Fitting a nanobody to a Serratia helix-turn-helix regulator

An aspartate on a loop of the target, a helix-turn-helix transcriptional regulator from Serratia, stood out in the starting model because four nanobody side chains converged on it. Every structure described here was computed, and each change in binding was a prediction, not a measurement.

Target sequence: MTLISPGYPKGIIVKLYVYSRCSTLIIKAIACIAKAENVHCIDMGDVKNHDGSISSCHGEKDNDCMLIDMRVPDFEFFSSQHFFSMIYRCRIILMPDRFCLPLACCLKNYHANISVLPPFNSIEILKNNFQGIEWLPPGGMALSRSKVNVINDLLGEVSTTVSARKMGVSRKTVYSHRNVAFAKMGIKSKEDMLAKFFS

Starting nanobody: EVQLVESGGGLVQPGGSLRLSCVGSGRNFETYSVGWYRQAPGQEPEFLARIHDNGFTRYADSVKGRFTISRDLAKSTVYLQMDYLKPEDTAVYYCNARLNTSFRNAWGQGTQVTVSS

The predicted pose of the binder on its target:
């Protein structure tokens, strides 16, 4: 028998599918880091342009991964069941802006295959992630599902009375959820939220 | 750093069974996901199965129902039980370990499986 040489199977290809509408500079930085680690970076564009069945063709291979740029104007999309279904069973790296970090942490709590980058030094932390060093967000950062629902109700112009009825809680509780969500997201007021979400 | 050693390969007749072992060493091996790949000469590498640190398993469609991946934490060992073997299962089998979304993989040296009369 021929001696089995030490190593690994020939031709293993590792792909990183990057879903972003953001800065070309950021995309190039990711590609540079990926190339240094022999990872093939593929620019997929805006994640909202993809069907769940298309996403099941991307990131399903054992060695492949999706990196998803999360910006707060798209909060409703990223908190939707459609998005959740799209990323099901995928290896995912979430790259949130500072305002989306609590939502990204919420998603991570539902899936073991999700890693989250900080909104600061994200490129350096991504490089560490490639090498097996995972950044862990601070405790208490994640939004609960209830707080996500309150934010989505607010974005959809659902009154606090209707929101409270849907949730089976008092209006005071809806305000409390809103205030906690705002604090975690770094949003100072409803007016501030509108400026950030619709900019 | 995690190191992996495969064993259990050999010659087996069609319809037979074989159990491959992947022994891991290194700090925190129990937190790694461990998977199996195979490669026949001139062919692309093929993913077979993976067991995650939380016990969840994933199988390629080509081997689902015939192959079973399992883990013995006390022995730091992951097994691939292969049943109803066919000549097309002939390949070098490799185990692989990685953390979560890491792109750095540890690979074993490979073990030959030959299915032939």
């Amino acid at each position: 028998m021929t001696l089995i040489s030490p190593g690994y199977p020939k031709g293993i290809i590792v792909k990183l599918y990057v879903y972003s509408r953001c800065s070309t500079l950021i995309i190039k930085a990711i590609a540079c880091i990926a190339k240094a680690e022999n990872v093939h970076c593929i620019d997929m564009g805006d994640v909202k342009n993809h069907d769940g069945s298309i996403s099941s063709c991307h990131g399903e291979k054992d060695n492949d991964c999706m990196l998803i740029d999360m910006r707060v104007p798209d909060f409703e999309f990223f908190s939707s069941q459609h998005f959740f279904s799209m990323i099901y069973r995928c290896r995912i790296i979430l790259m949130p802006d500072r305002f989306c970090l609590p939502l990204a942490c919420c998603l991570k709590n539902y899936h073991a295959n999700i890693s989250v980058l900080p909104p600061f030094n994200s490129i350096e932390i991504l490089k560490n992630n490639f090498q097996g060093i995972e950044w862990l967000p601070p405790g208490g950062m994640a939004l609960s599902r209830s707080k996500v629902n309150v934010i989505n109700d607010l974005l959809g112009e659902v009154s606090t009375t209707v929101s409270a009825r849907k949730m089976g809680v008092s209006r005071k509780t809806v305000y409390s959820h809103r205030n906690v969500a705002f604090a975690k997201m770094g949003i100072k007021s409803k007016e501030d939220m509108l400026a950030k979400f619709f900019s | 750093e995690v190191q992996l050693v495969e064993s259990g390969g050999g010659l087996v007749q069609p319809g037979g069974s074989l159990r491959l072992s992947c022994v891991g060493s290194g700090r925190n091996f129990e937190t790694y996901s461990v998977g199996w790949y195979r490669q026949a000469p001139g062919q692309e590498p093929e993913f077979l199965a993976r067991i995650h640190d939380n016990g969840f398993t994933r199988y390629a469609d080509s081997v689902k129902g015939r192959f079973t991946i399992s883990r013995d934490l006390a022995k730091s060992t992951v097994y691939l039980q292969m049943d109803y073997l066919k000549p097309e299962d002939t390949a070098v089998y490799y185990c692989n370990a990685r953390l979560n979304t890491s792109f750095r993989n540890a690979w074993g040296q490979g073990t030959q499986v030959t299915v032939s009369s």

Numbering ran sequentially along each chain, without an antibody scheme. The aspartate was target D62, met by nanobody Y37, F47, R50 and R98. Nearby, the nanobody framework lay against target Y8, P9 and I12, while CDR3 ran past target R91 and placed F103 among hydrophobic side chains. Each mutant was made from the best nanobody so far, called the template, and compared with it.

With T101W+N105W, predicted binding was reduced. In CDR3, T101 had hydrogen-bonded to target R91, S115 and N129, whereas N105 only grazed target N63. The mutant gave no reliable pose. Two large rings may have crowded the loop, but neither could be blamed individually, and the starting design remained the template.

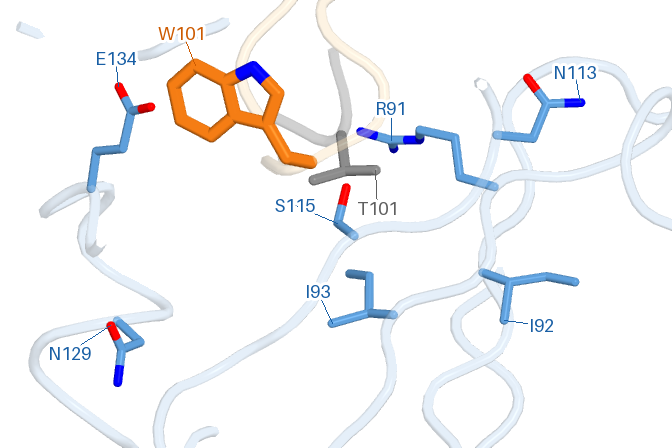
T101W near target R91, S115 and N129, with the old side chain in gray, the new one in orange and target residues in blue. Dashes in these pictures mark polar contacts in a single prediction; a bond that most other predictions lack is treated as absent in the text.

R98W+N105Q improved predicted binding. In CDR3, R98 had formed a salt bridge with target D62 but also lay close to the positive charge of target R91. W98 packed against both and reached target N113, while Q105 made a backbone hydrogen bond to target S5. The pose shifted, and nanobody L99 gained a backbone hydrogen bond to target R91. Relief of charge repulsion was a plausible benefit, although the two replacements were not separated. Both entered the template.

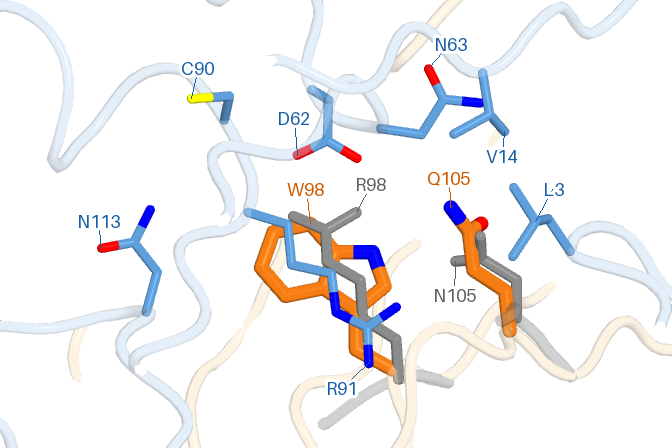
R98W+N105Q near target D62, R91 and N113, with the old binder laid onto the new pose.

N100E sharply reduced predicted binding. This CDR3 asparagine had only brushed target S115 and V116, yet with glutamate no dependable pose emerged. Such faint contacts did not explain the loss, though a longer, charged side chain may have been hard to accommodate.

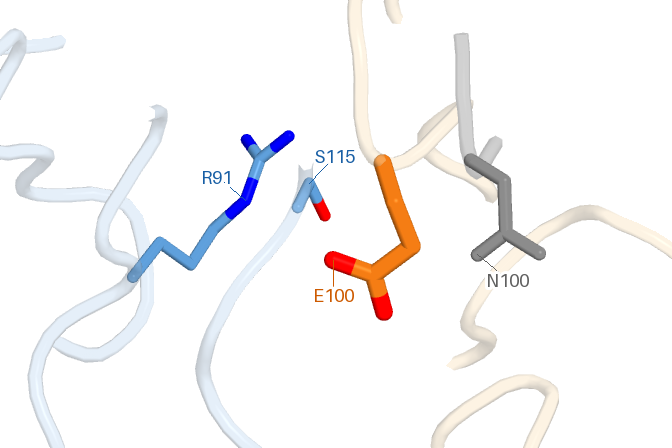
N100E beside target R91 and S115.

For R50K+L99Y, predicted binding was greatly reduced. R50 in CDR2 had formed a salt bridge with target D62, and L99 in CDR3 had bonded through its backbone to target R91. The mutant could not be placed with confidence. Lysine keeps the charge but lacks arginine's flat, branched set of hydrogen-bond donors, and tyrosine adds bulk, so either could have been responsible.

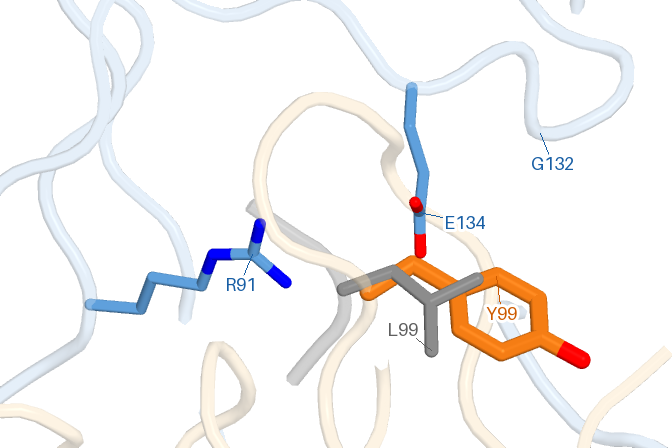
L99Y near target R91, G132 and E134.

R58D also left predicted binding much reduced. In the template, this CDR2 arginine made a salt bridge with target D62, packed against target R89 and bonded to the backbone of target Y88. Aspartate kept none of these and merely skimmed target N113. Reversing the charge probably turned attraction to the acidic loop into repulsion.

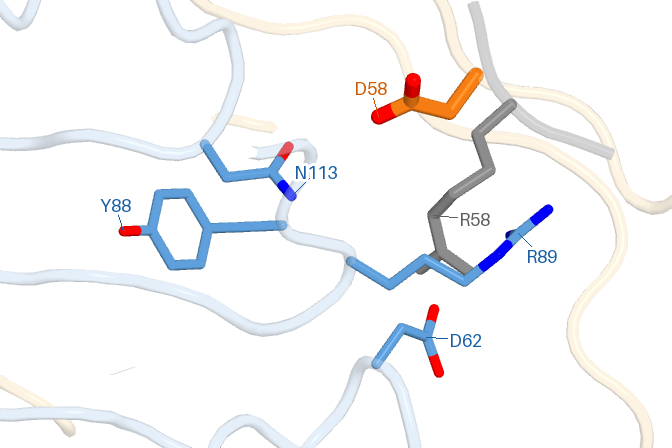
R58D with target D62, Y88, R89 and N113.

With N100F, predicted binding was strongly reduced. The light touch of asparagine on target S115 and V116 gave way to a model without a trustworthy pose. Since both an acid and an aromatic ring had fared badly, limited room beside the target strand seemed a likelier cause than charge alone.

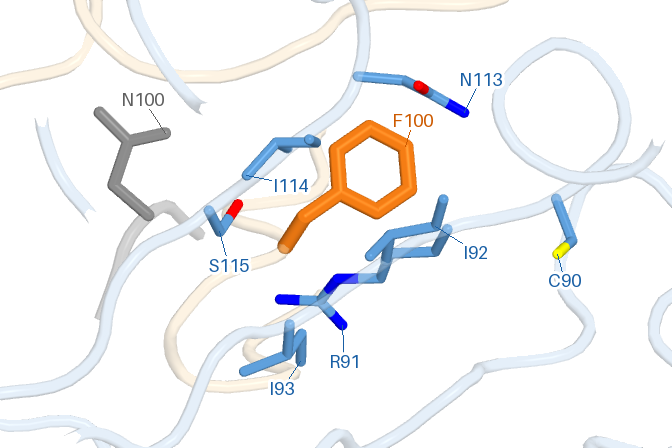
N100F near target R91, N113 and S115, with the mutant laid onto the earlier pose.

F103Y reduced predicted binding by a wide margin. The CDR3 phenylalanine had nestled among target L3, L67, I93 and F130, and the tyrosine mutant found no convincing pose. The only addition was a hydroxyl, which presumably lacked space or a hydrogen-bond partner in these greasy surroundings.

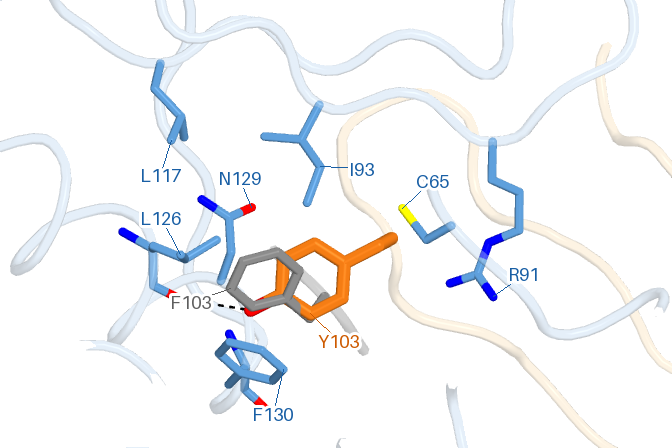
F103Y among target I93, L117 and F130.

When T101W was made alone, predicted binding was improved. Threonine in this template packed only against target W135. Tryptophan spread across target K108, V116, W135, L136 and P137, and neighbouring N100 gained a backbone-to-backbone hydrogen bond with target V116. The broad ring apparently covered a largely nonpolar surface that threonine could not. Its earlier poor showing may have reflected the accompanying N105W or the different starting pose. W101 was carried forward.

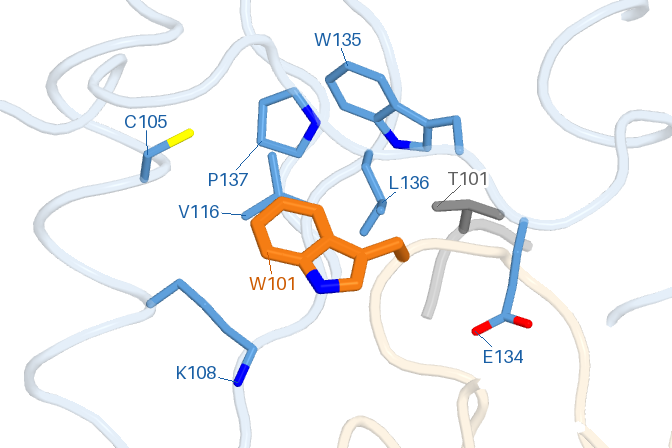
T101W against target V116, W135, L136 and P137.

Y32L+S102K greatly reduced predicted binding. Y32 in CDR1 had made marginal contact with target E134, and leucine made no lasting contact. In CDR3, S102 had a backbone hydrogen bond to target R91, whereas K102 packed on target G132 instead. The longer side chain may have displaced the loop, but the CDR1 replacement could also have contributed.

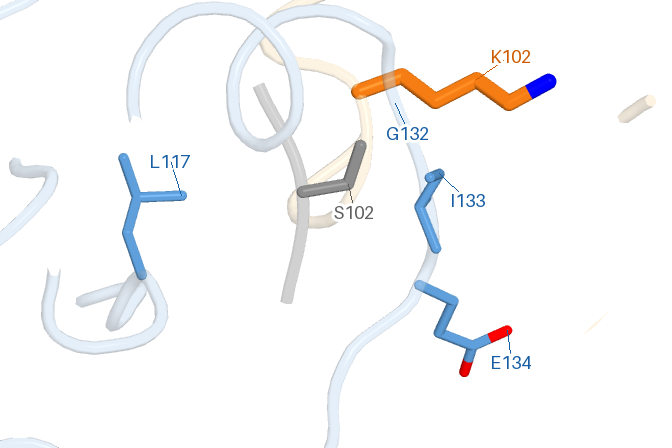
S102K near target G132, I133 and E134.

With F103I, predicted binding was improved. Isoleucine retained the packing on target L3, I93 and F130 and the backbone hydrogen bond to target R91, giving up only target L117. Nanobody N100 gained a hydrogen bond to target K108, while several polar contacts from CDR1 and CDR2 disappeared. The contacts gave no clear reason for the gain, but together with F103Y it suggested a pocket suited to a compact, nonpolar side chain. I103 joined the template.

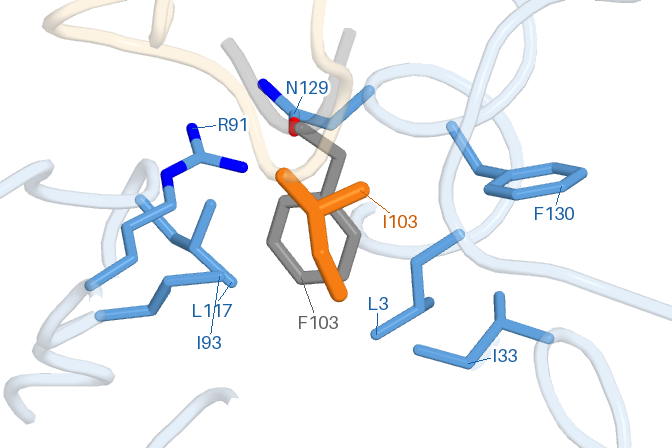
F103I among target L3, I93 and F130.

Predicted binding for S33R+D53E was heavily reduced. S33 in CDR1 and D53 in CDR2 had both lain at the fringe of target A112, with D53 also near target K108. No reliable pose remained. Both replacements lengthened a side chain and may have caused crowding, though the sparse contacts could not settle this.

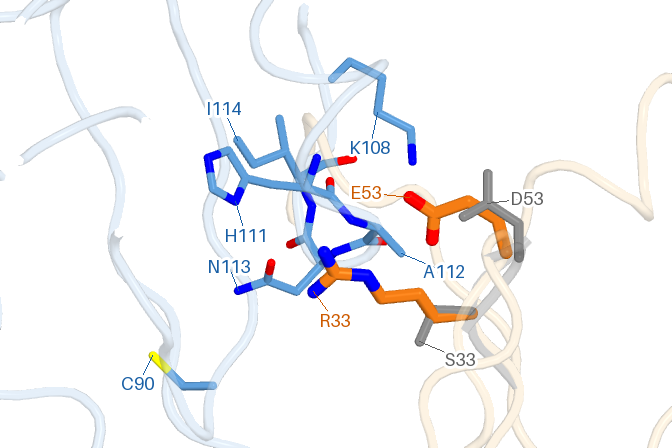
S33R+D53E near target K108, A112 and N113, with the mutant laid onto the earlier pose.

R50Y+R58K likewise reduced predicted binding steeply. Both CDR2 arginines had formed salt bridges with target D62, and R58 also bonded to the backbone of target R89. The mutant had no well-defined pose. Tyrosine removed one charge and lysine reshaped the other, probably weakening the grip on the aspartate, although their separate effects were unknown.

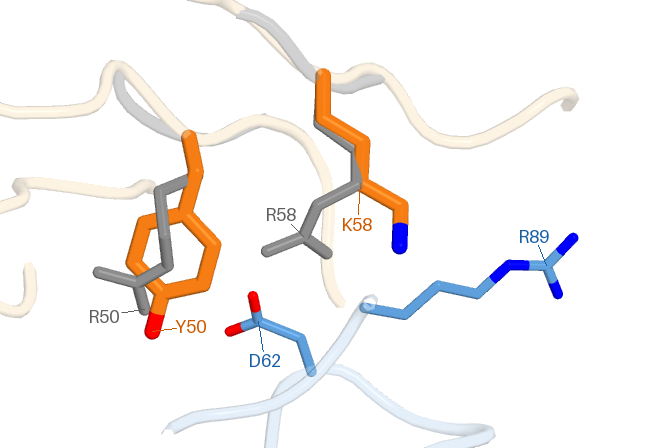
R50Y+R58K beside target D62 and R89, with the mutant laid onto the earlier pose.

Under R58E, predicted binding was severely reduced. The links to target D62 and R89 vanished, leaving glutamate with a glancing contact on target N113, and framework Y37 lost its hold on target I12 and N63. Being longer than aspartate did not help, which supported the inference that a negative charge was unwelcome here.

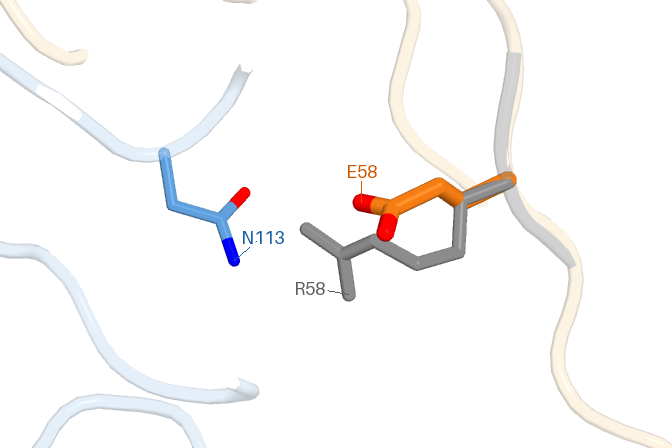
R58E near target N113, with the old binder laid onto the new pose.

S33Y+Q105W left predicted binding far reduced. S33 had just reached target A112, and Q105 had lightly touched target L3, S5 and R91. With two aromatic rings in their place, no credible pose was found. Both positions had now fared poorly twice with bulky side chains, hinting at tight space, but always alongside a second replacement.

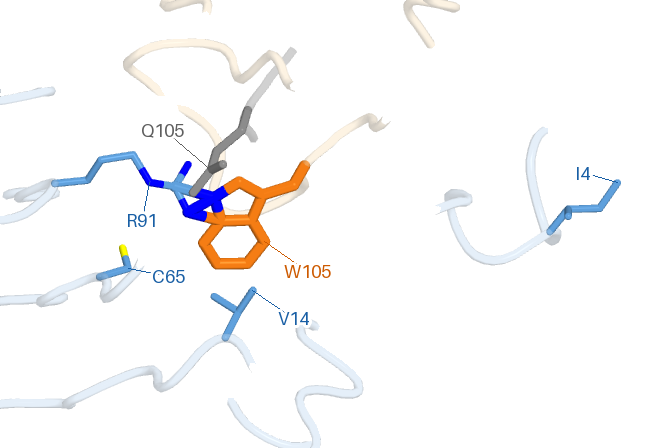
Q105W near target I4, V14, C65 and R91.

With S102L, predicted binding was substantially reduced. Leucine kept the backbone hydrogen bond to target R91 and packed on target F130 and G132, but lost serine's hydrogen bond to target N129. The pose shifted, and nanobody L99 and N100 lost their backbone bonds to target S115 and V116. The added packing apparently came at the cost of the loop's alignment with the target strand.

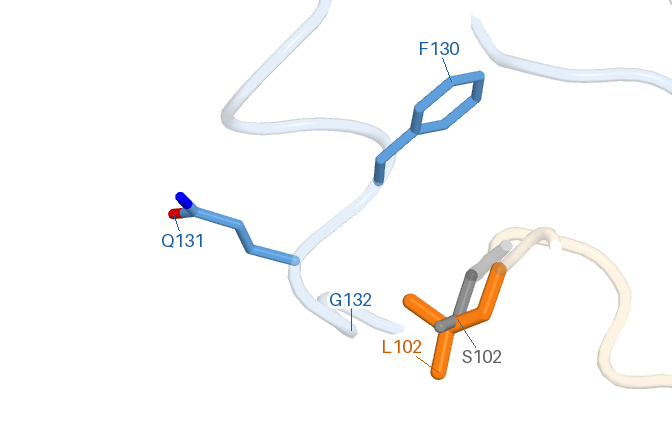
S102L near target F130, Q131 and G132, with the old binder laid onto the new pose.

N100S left predicted binding essentially unchanged. Serine gave up asparagine's contacts with target K108 but preserved the backbone pairing with target V116, and nanobody W101 picked up packing on that lysine. Set beside the glutamate and phenylalanine results, this suggested that a small, neutral residue mattered more than the side-chain hydrogen bond. The template kept N100.

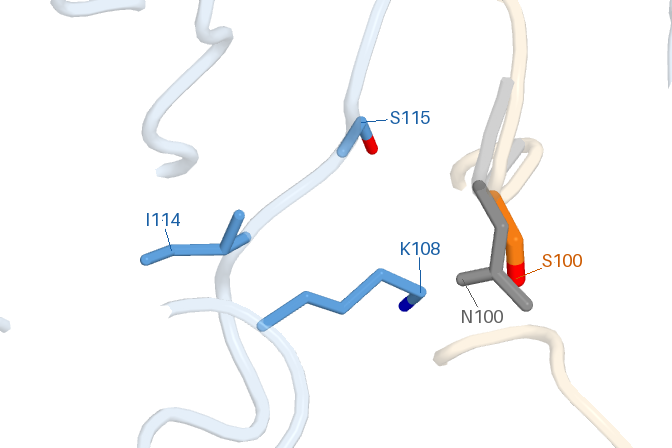
N100S beside target K108, I114 and S115.

For R58L+S102D, predicted binding was reduced. L58 made no sustained contact where arginine had held target D62 and R89. D102 kept the backbone bond to target R91 but lost the bond to target N129. Either loss could have mattered. The drop was milder than with an acid at position 58, consistent with a missing attraction costing less than a repulsion.

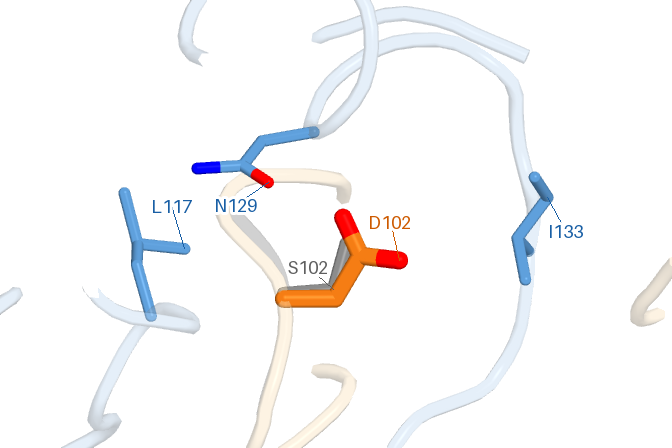
S102D near target L117, N129 and I133.

The best design overall carried R98W+T101W+F103I+N105Q, all in CDR3. Its modelled interface was confident, and its predicted binding was greatly improved over the start.

Final nanobody: EVQLVESGGGLVQPGGSLRLSCVGSGRNFETYSVGWYRQAPGQEPEFLARIHDNGFTRYADSVKGRFTISRDLAKSTVYLQMDYLKPEDTAVYYCNAWLNWSIRQAWGQGTQVTVSS

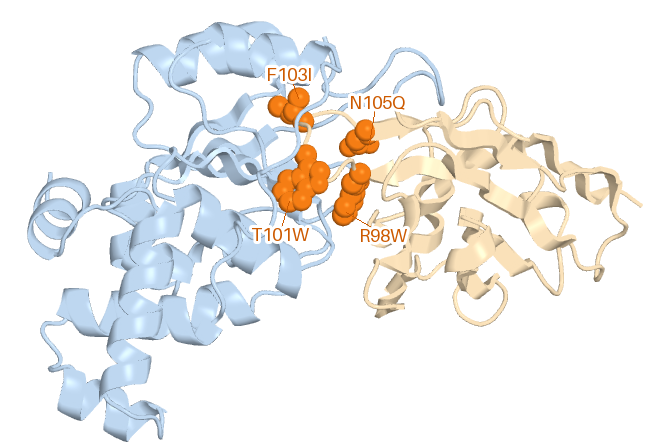
The whole final complex, with the target in pale blue, the binder in pale orange and the side chains that differ from the start as orange spheres.

The predictions favored a binder that met target D62 with arginines at 50 and 58, supported by framework Y37 and F47, while P45, Y94 and W107 covered the patch around target Y8, P9 and I12. In CDR3 they favored tryptophan at 101 over target V116, W135, L136 and P137, and a compact hydrophobe, isoleucine, at 103 against target L3, I93 and F130. Tryptophan at 98, beside target R91, and glutamine at 105 were supported only as a pair.

Between the hydrophobic anchors, the models preferred small, neutral, polar residues, asparagine or serine at 100 and serine at 102, which seemed to let the CDR3 backbone bond to target R91, S115 and V116. They disfavored acids at 58, glutamate or phenylalanine at 100, leucine at 102 and tyrosine at 103. Replacing R50, enlarging S33 or placing tryptophan at 105 also looked risky, although that evidence came only from double mutants.